# Fitting an antibody to the RNA polymerase beta' subunit

Target, from the beta' subunit of gammaproteobacterial DNA-directed RNA polymerase: MASAIDHIDNNYLAGIEFEHDYTEETRGLREILNVMDELVDKVWYNRHQNLIYSINEGEIEIVPKGTERYGNHVIHKDILDSAIKSAERVEKRYEDVGPWSDFEWGMINGKLSALRWVLGDEWDMLDT

Starting antibody Fv: VH: EVQLQQSGPELVKPGASVKISCKASGYEFTYYHMHWVKQSHGKSLEWVGYTNPKNGKVGYNQKFKSKATLTLDNSSRTAYMELRSLTSEDSAVYYCVRQGSDQPTRYFDYWGQGTTLTVSS VL: DIKMTQSPSSMYASLGERVTITCKASQGITFYLSWFQQKPGKSPKTLIYRAKILADGVPSRFSGSGSGQDYSLTISSLEYEDMGIYYCLQNFLKPYTFGAGTKLELK

In silico complex, binder last:
Amino acid sequence: MASAIDHIDNNYLAGIEFEHDYTEETRGLREILNVMDELVDKVWYNRHQNLIYSINEGEIEIVPKGTERYGNHVIHKDILDSAIKSAERVEKRYEDVGPWSDFEWGMINGKLSALRWVLGDEWDMLDT
Amino acid sequence: EVQLQQSGPELVKPGASVKISCKASGYEFTYYHMHWVKQSHGKSLEWVGYTNPKNGKVGYNQKFKSKATLTLDNSSRTAYMELRSLTSEDSAVYYCVRQGSDQPTRYFDYWGQGTTLTVSS
Amino acid sequence: DIKMTQSPSSMYASLGERVTITCKASQGITFYLSWFQQKPGKSPKTLIYRAKILADGVPSRFSGSGSGQDYSLTISSLEYEDMGIYYCLQNFLKPYTFGAGTKLELK
Repeated sequence: MASAIDHIDNNYLAGIEFEHDYTEETRGLREILNVMDELVDKVWYNRHQNLIYSINEGEIEIVPKGTERYGNHVIHKDILDSAIKSAERVEKRYEDVGPWSDFEWGMINGKLSALRWVLGDEWDMLDT
Repeated sequence: EVQLQQSGPELVKPGASVKISCKASGYEFTYYHMHWVKQSHGKSLEWVGYTNPKNGKVGYNQKFKSKATLTLDNSSRTAYMELRSLTSEDSAVYYCVRQGSDQPTRYFDYWGQGTTLTVSS
Repeated sequence: DIKMTQSPSSMYASLGERVTITCKASQGITFYLSWFQQKPGKSPKTLIYRAKILADGVPSRFSGSGSGQDYSLTISSLEYEDMGIYYCLQNFLKPYTFGAGTKLELK
């Protein structure tokens, strides 16, 4: 899973200065990126849960590796197996992996959206 | 209060068919899936399949696909399981069980009382 | 199909004892595991869903733990009414599959 953070200029925050009477500093970029990594992992994990839901509803069909069928109604078995292994890693890394209420989910997305904006993304960029 | 009331015990001959009913009350029938579970005496539980009253979808355990037919009557809030070409291996207690369709409620929360099927014991 | 290996198949325990029953799935099931209790002549009763969440009306002495492939049901202090057979179920991918059961008997 490639991080959206890879596209952010690490020196962006270092260039922000107020006039010389104000010396308050923001948190360091490394700390911001570490927090974003957790939020990104949680967003991905929730999407994984939605995938499992869709499979169980019959909206998405599991097909064998190499099957020449594509689109949002199928998932290949090898991709699903890889996702299951990734979900296990997320479960080991964090104590809170949900399920999240609508309020909790909104807070996760709000935090991620705000941090992405601070680091150069568009303000309205939400979990898609 | 939520209730799943199943039809009474059945004693049938091999080769016959039987239709077991599960009448739901106390909740909005279309908000929950209905599942069927077989329990053989002295053996573990087996999932037979499910029905979704909202959209009419049905899914089967492949093991039971040639044996069972799951249907619904939304107007009477009743789920049905028909078992055909009965043999002694079909003798069991059969349960209907409710499962929520939303992620937070996606678990078996209410079970019917069970229907005992005996095929020429 | 996902195989659920439940152990032990039966056990004896004393009142007040801590009891643990385990289920192992043949692949990761992402907390999609439920625990049921069945008393003689009765239908199953859901104790825990989503591996760790206590169903309504279930005493707090019951708890669930685990992740990935390995899950456990724990009764912190066994009571007389806890006698019966315990089953796990994975509802991760269809067909849903149950463990073989654990018969819990009081000494």

The site is largely helical. At the start, the heavy chain (HC) meets target Tyr53 and Glu57. The light chain (LC) covers the hydrophobic target residues Ile52 and Ile84 and hydrogen-bonds to target Gln49, Asn56 and Glu91. Numbering is sequential along each chain, with no antibody scheme applied.

All structures and outcomes here are computed, and none has been confirmed by experiment. Each trial makes replacements in the incumbent, the best design so far, and is compared with it.

## CDR-H2 and the light-chain loops

Trial 1. Is HC Lys57→Arg likely to make the binder stickier toward the target?

Prediction: Yes, likely stickier. The lysine only grazes target Glu57 and Gly58, whereas arginine hydrogen-bonds to the backbone of the first and rests against the second. Its broad guanidinium group plausibly fits this helix end better. The variant becomes the incumbent.

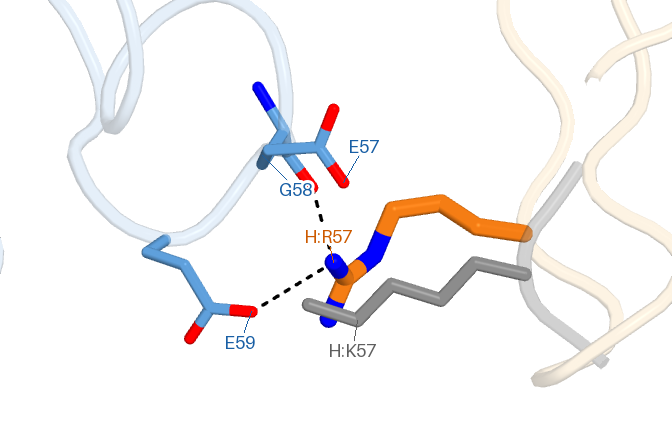
HC Lys57→Arg beside target Glu57 and Gly58, with the old side chain gray, the new one orange and target residues blue. The close-ups each come from a single predicted structure, whose polar contacts are dashed; the text follows the consensus of the predictions, so the two can differ.

Trial 2. What is the expected effect on binding of HC Tyr50→Val, LC Gln27→Ser and LC Phe31→Leu?

Prediction: Expected to diminish binding greatly. In the incumbent, LC Phe31 lies against target Glu91 and Val97, while the other two residues make only glancing contact. The variant cannot be placed reliably on the target. All three side chains shrink, but none can be blamed separately, and the incumbent stays.

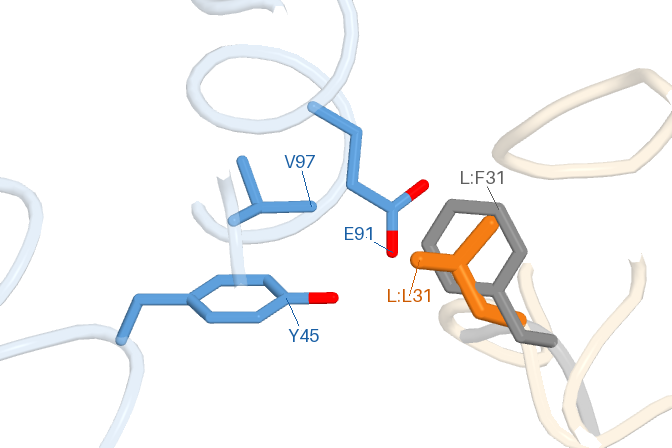
LC Phe31→Leu with target Tyr45, Glu91 and Val97.

Trial 3. Is the modelled binding of LC Phe92→Val stronger or weaker?

Prediction: Much weaker. The phenylalanine covers target Ile52 and Ile84, and its backbone hydrogen-bonds to target Asn56. With valine, no dependable bound structure emerges. Although hydrophobic, valine is probably too short to span both isoleucines. Phenylalanine is kept.

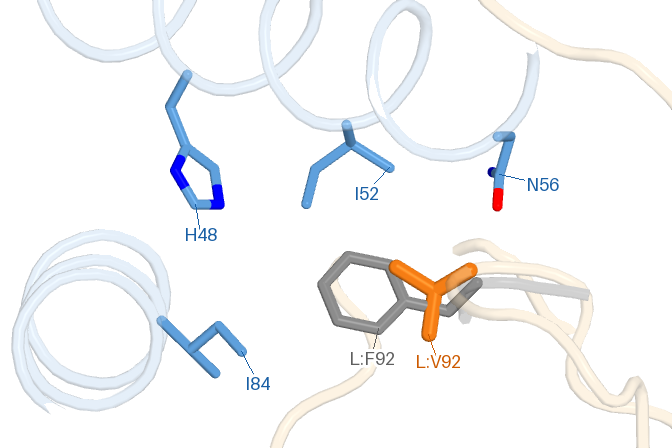
LC Phe92→Val with target Ile52, Asn56 and Ile84.

## Around target Tyr53 and Asn56

Trial 4. Should HC Arg106→Leu be considered a downgrade from the incumbent?

Prediction: Yes, a downgrade. This CDR-H3 arginine forms a salt bridge with target Glu57 in the starting design and leans on target Asn56 in the incumbent. The leucine variant's placement is uncertain, but a long, charged side chain may suit these polar surroundings better. Arginine stays.

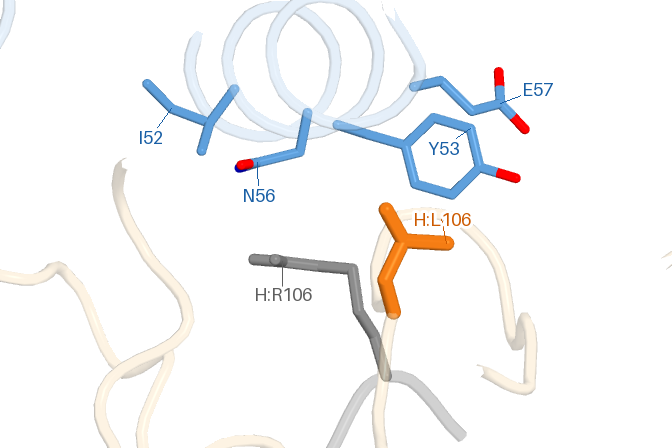
HC Arg106→Leu near target Tyr53, Asn56 and Glu57.

Trial 5. If you try HC Gln103→Tyr, LC Lys94→Thr and LC Tyr96→His, what outcome for binding would you anticipate?

Prediction: A large decline. Beforehand, HC Gln103 sits against target Tyr53, LC Tyr96 hydrogen-bonds to target Asn56, and LC Lys94 bonds to that asparagine's backbone. The shorter LC side chains might fail to reach it, though the modelled complex is too uncertain to show this. All three replacements are dropped.

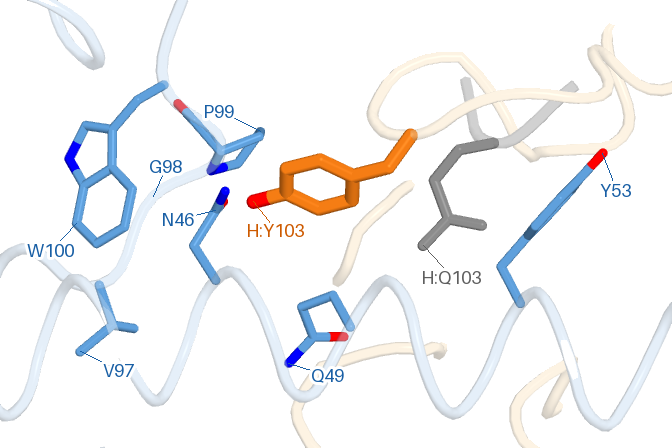
HC Gln103→Tyr near target Gln49, Tyr53 and Pro99.

Trial 6. Are HC Asp102→Glu, LC Phe31→Tyr and LC Leu93→Ile likely to make the binder stickier?

Prediction: No, likely far less sticky. HC Asp102 and LC Leu93 only brush the target, while LC Phe31 contacts target Glu91 and Val97. Each replacement looks conservative, yet together they leave no trustworthy bound arrangement. The contacts do not explain a loss this large, and the incumbent stands.

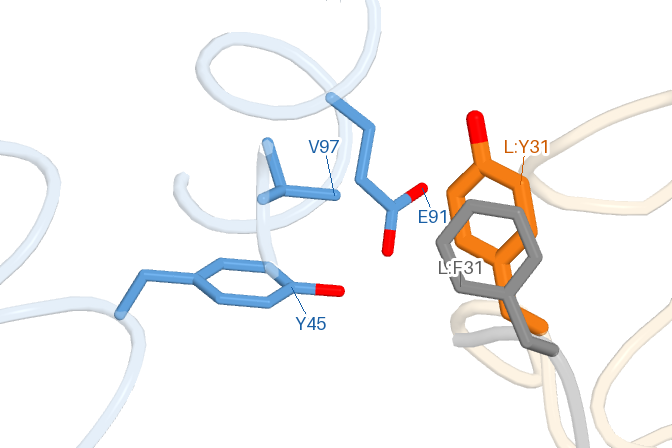
LC Phe31→Tyr with target Tyr45, Glu91 and Val97.

Trial 7. How is HC Tyr50→Arg expected to affect binding?

Prediction: Expected to diminish it sharply. The tyrosine scarcely meets target Asn56, yet with arginine the antibody has no convincing placement. The ring may support neighbouring loops, or the position may tolerate charge poorly. Either way, light contact does not make a residue freely replaceable. Tyrosine is retained.

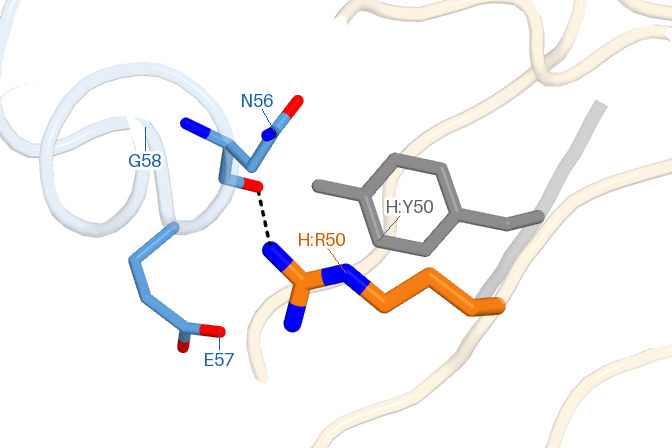
HC Tyr50→Arg near target Asn56, Glu57 and Gly58.

## Facing target Glu91 and Glu57

Trial 8. Which word fits the predicted binding of LC Thr30→Ser, stronger or weaker?

Prediction: Much stronger. Threonine rests on target Tyr45, whereas serine hydrogen-bonds to target Glu91. Removing the methyl group may let this part of CDR-L1 settle more comfortably and free the hydroxyl to find a polar partner. Serine joins the incumbent.

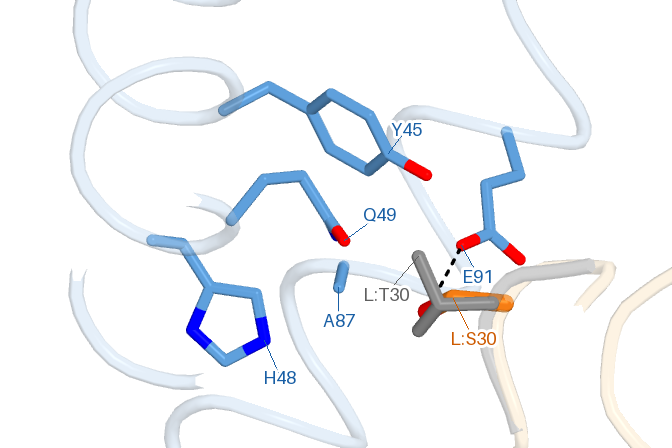
LC Thr30→Ser with target Tyr45, His48 and Glu91.

Trial 9. Is the variant with HC His33→Tyr, HC Asn52→Tyr and HC Arg57→Lys a downgrade?

Prediction: Yes, a downgrade. HC His33 and HC Asn52 both skim target Glu57. Afterwards, HC Tyr33 hydrogen-bonds to it and HC Tyr52 has no lasting contact. HC Lys57 keeps the backbone bond but loses arginine's packing against target Glu57 and Gly58, and LC Gln69 loses its bond to target Glu88. These losses seem to outweigh the gain, so the incumbent remains.

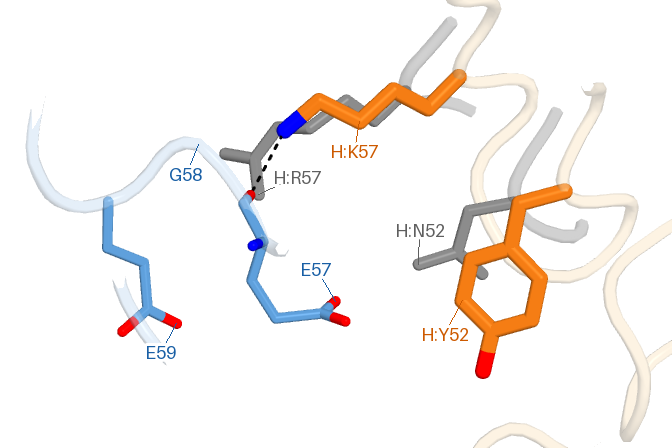
HC Arg57→Lys and HC Asn52→Tyr near target Glu57, Gly58 and Glu59.

Trial 10. What would you anticipate for binding from HC Ser101→Tyr, LC Ser30→His and LC Tyr32→Thr?

Prediction: A steep decline. LC His30 keeps the bond to target Glu91, adds one to target His48, and also contacts target Gln49 and Ile84. However, HC position 101 loses its backbone bond to target Tyr53, LC position 32 its bond to target Gln49, and LC Gln69 its bond to target Glu88. Richer contact at one spot apparently cannot compensate, and the set is discarded.

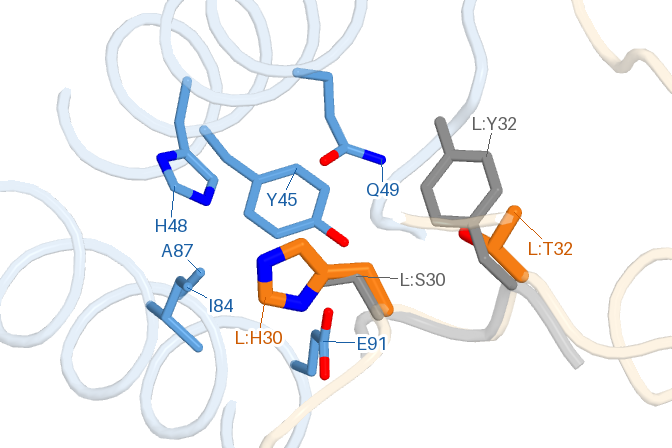
LC Ser30→His and LC Tyr32→Thr with target His48, Gln49 and Glu91.

Trial 11. Is a stickier binder likely with HC Arg57→His, LC Phe31→Leu and LC Lys94→Gln?

Prediction: Yes, likely stickier. LC Gln94 keeps lysine's bond to the backbone of target Asn56, and adds packing and a bond from its own backbone to that residue. HC His57 retains the backbone bond to target Glu57 without arginine's packing. LC Leu31 still meets target Glu91 but gives up target Val97.

Elsewhere, HC Tyr50 gains bonds to target Asn56 and Glu57, and HC His33 settles against target Tyr53. HC Ser101, LC Gly28 and LC Ser30 lose hydrogen bonds. A closer fit around target Asn56 may explain the gain, but no replacement earns sole credit. All three carry forward.

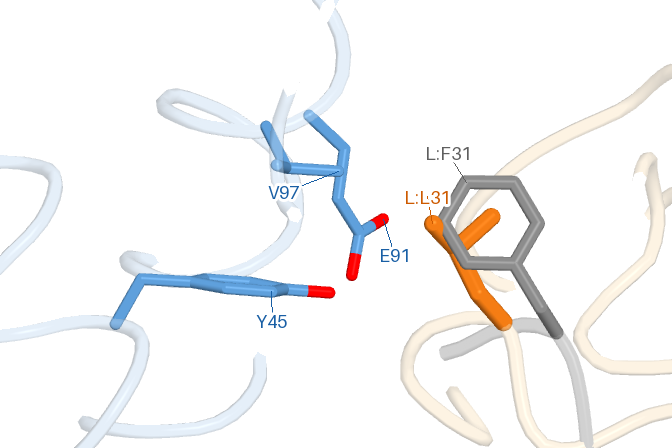
LC Phe31→Leu beside target Tyr45, Glu91 and Val97.

## The heavy-chain loops and CDR-L1

Trial 12. What effect on binding is expected from HC Gln103→Pro, HC Pro104→Gly and LC Leu31→Phe?

Prediction: Expected to diminish binding greatly. HC Gln103 lies against target Gln49 and bonds to target Asn50, while HC Pro104 grazes the loop around target Pro99. Neither successor holds a steady contact. LC Phe31 regains target Val97, but HC His33 and HC Arg106 leave target Tyr53, the arginine shifting to target Asn56. Moving a rigid proline and adding a flexible glycine may reshape CDR-H3. The incumbent stays.

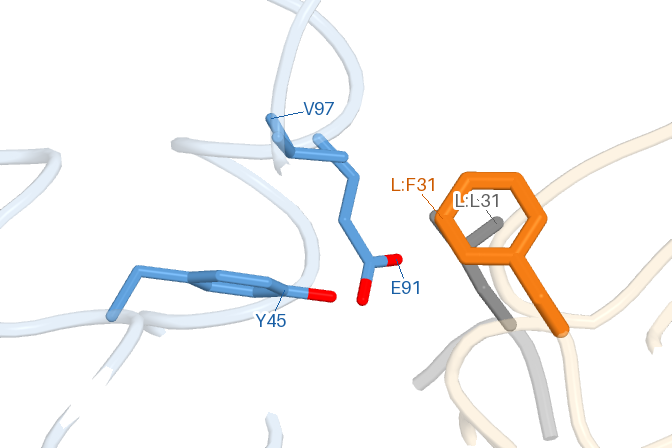
LC Leu31→Phe with target Tyr45, Glu91 and Val97.

Trial 13. With HC His57→Arg alone, is computed binding stronger or weaker?

Prediction: Neither; about equal. Both residues bond to the backbone of target Glu57. Arginine adds packing there, and the LC Gly68 backbone gains a bond to target Glu91. Meanwhile, HC His33 leaves target Tyr53 and HC Tyr50 loses its bond to target Glu57. The changes appear to cancel, and histidine stays.

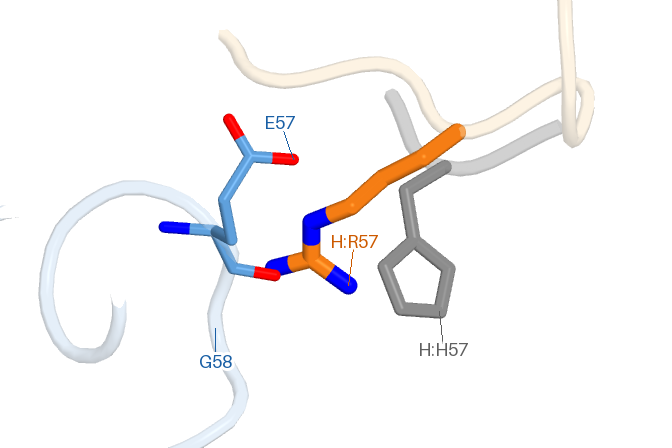
HC His57→Arg beside target Glu57 and Gly58.

Trial 14. Should HC His57→Arg with HC Gly100→Val and LC Tyr32→Ser be considered a downgrade?

Prediction: No, an upgrade. HC Arg57 keeps the backbone bond and rests on target Gly58. HC position 100 has no steady target contact before or after. LC Tyr32 lies against target Ile52, whereas serine merely brushes target Gln49.

In CDR-H3, HC Gln103 gains packing against target Tyr53, and HC Pro104 against target Gln49 and Pro99, although HC His33 and HC Tyr50 lose contacts. Since arginine alone changes little, the other replacements probably contribute, perhaps by repositioning CDR-H3. All three are kept.

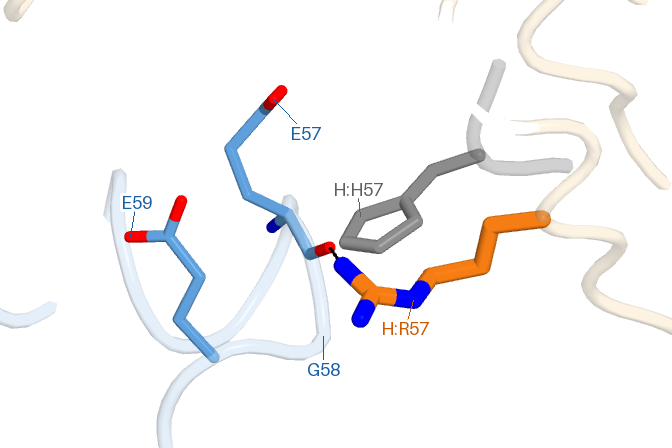
HC His57→Arg near target Glu57, Gly58 and Glu59.

## The whole interface

The best design is that of trial 14, with a confidently modelled interface and predicted binding far stronger than at the start. It carries HC Lys57→Arg and Gly100→Val, plus LC Thr30→Ser, Phe31→Leu, Tyr32→Ser and Lys94→Gln.

Final design: VH: EVQLQQSGPELVKPGASVKISCKASGYEFTYYHMHWVKQSHGKSLEWVGYTNPKNGRVGYNQKFKSKATLTLDNSSRTAYMELRSLTSEDSAVYYCVRQVSDQPTRYFDYWGQGTTLTVSS VL: DIKMTQSPSSMYASLGERVTITCKASQGISLSLSWFQQKPGKSPKTLIYRAKILADGVPSRFSGSGSGQDYSLTISSLEYEDMGIYYCLQNFLQPYTFGAGTKLELK

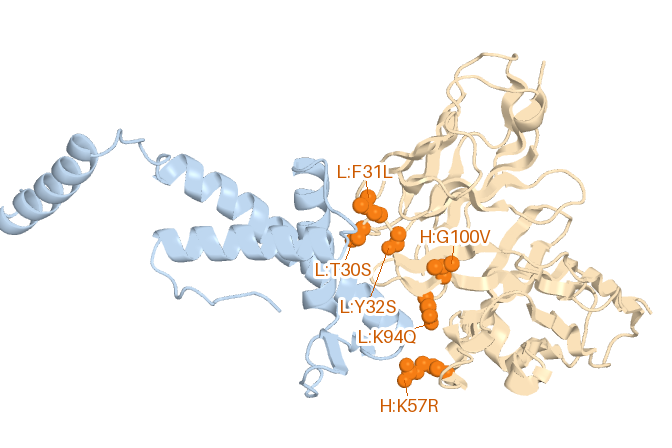
The final complex, with the target pale blue, the binder pale orange and side chains that differ from the start as orange spheres.

The predictions favor a large hydrophobic ring at LC 92, spanning target Ile52 and Ile84. They favor a small polar serine at LC 30, which ends up bonded to target His48 and Gln49. At HC 57, arginine and histidine serve about equally against the backbone of target Glu57. Single replacements also support keeping HC Tyr50, and HC Arg106 beside target Tyr53 and Asn56.

Less certainly, because the evidence comes from grouped replacements, they favor HC Gln103 and Pro104 along target Gln49, Asn50, Tyr53 and Pro99. The same holds for hydrogen-bonding side chains, LC Gln94 and Tyr96, near target Asn56. Leucine can serve at LC 31 against target Glu91, though it appears in both a losing and a winning combination.

The predictions argue against valine at LC 92, leucine at HC 106 and arginine at HC 50, and against combinations that enrich one contact while loosening CDR-H3's hold on the target.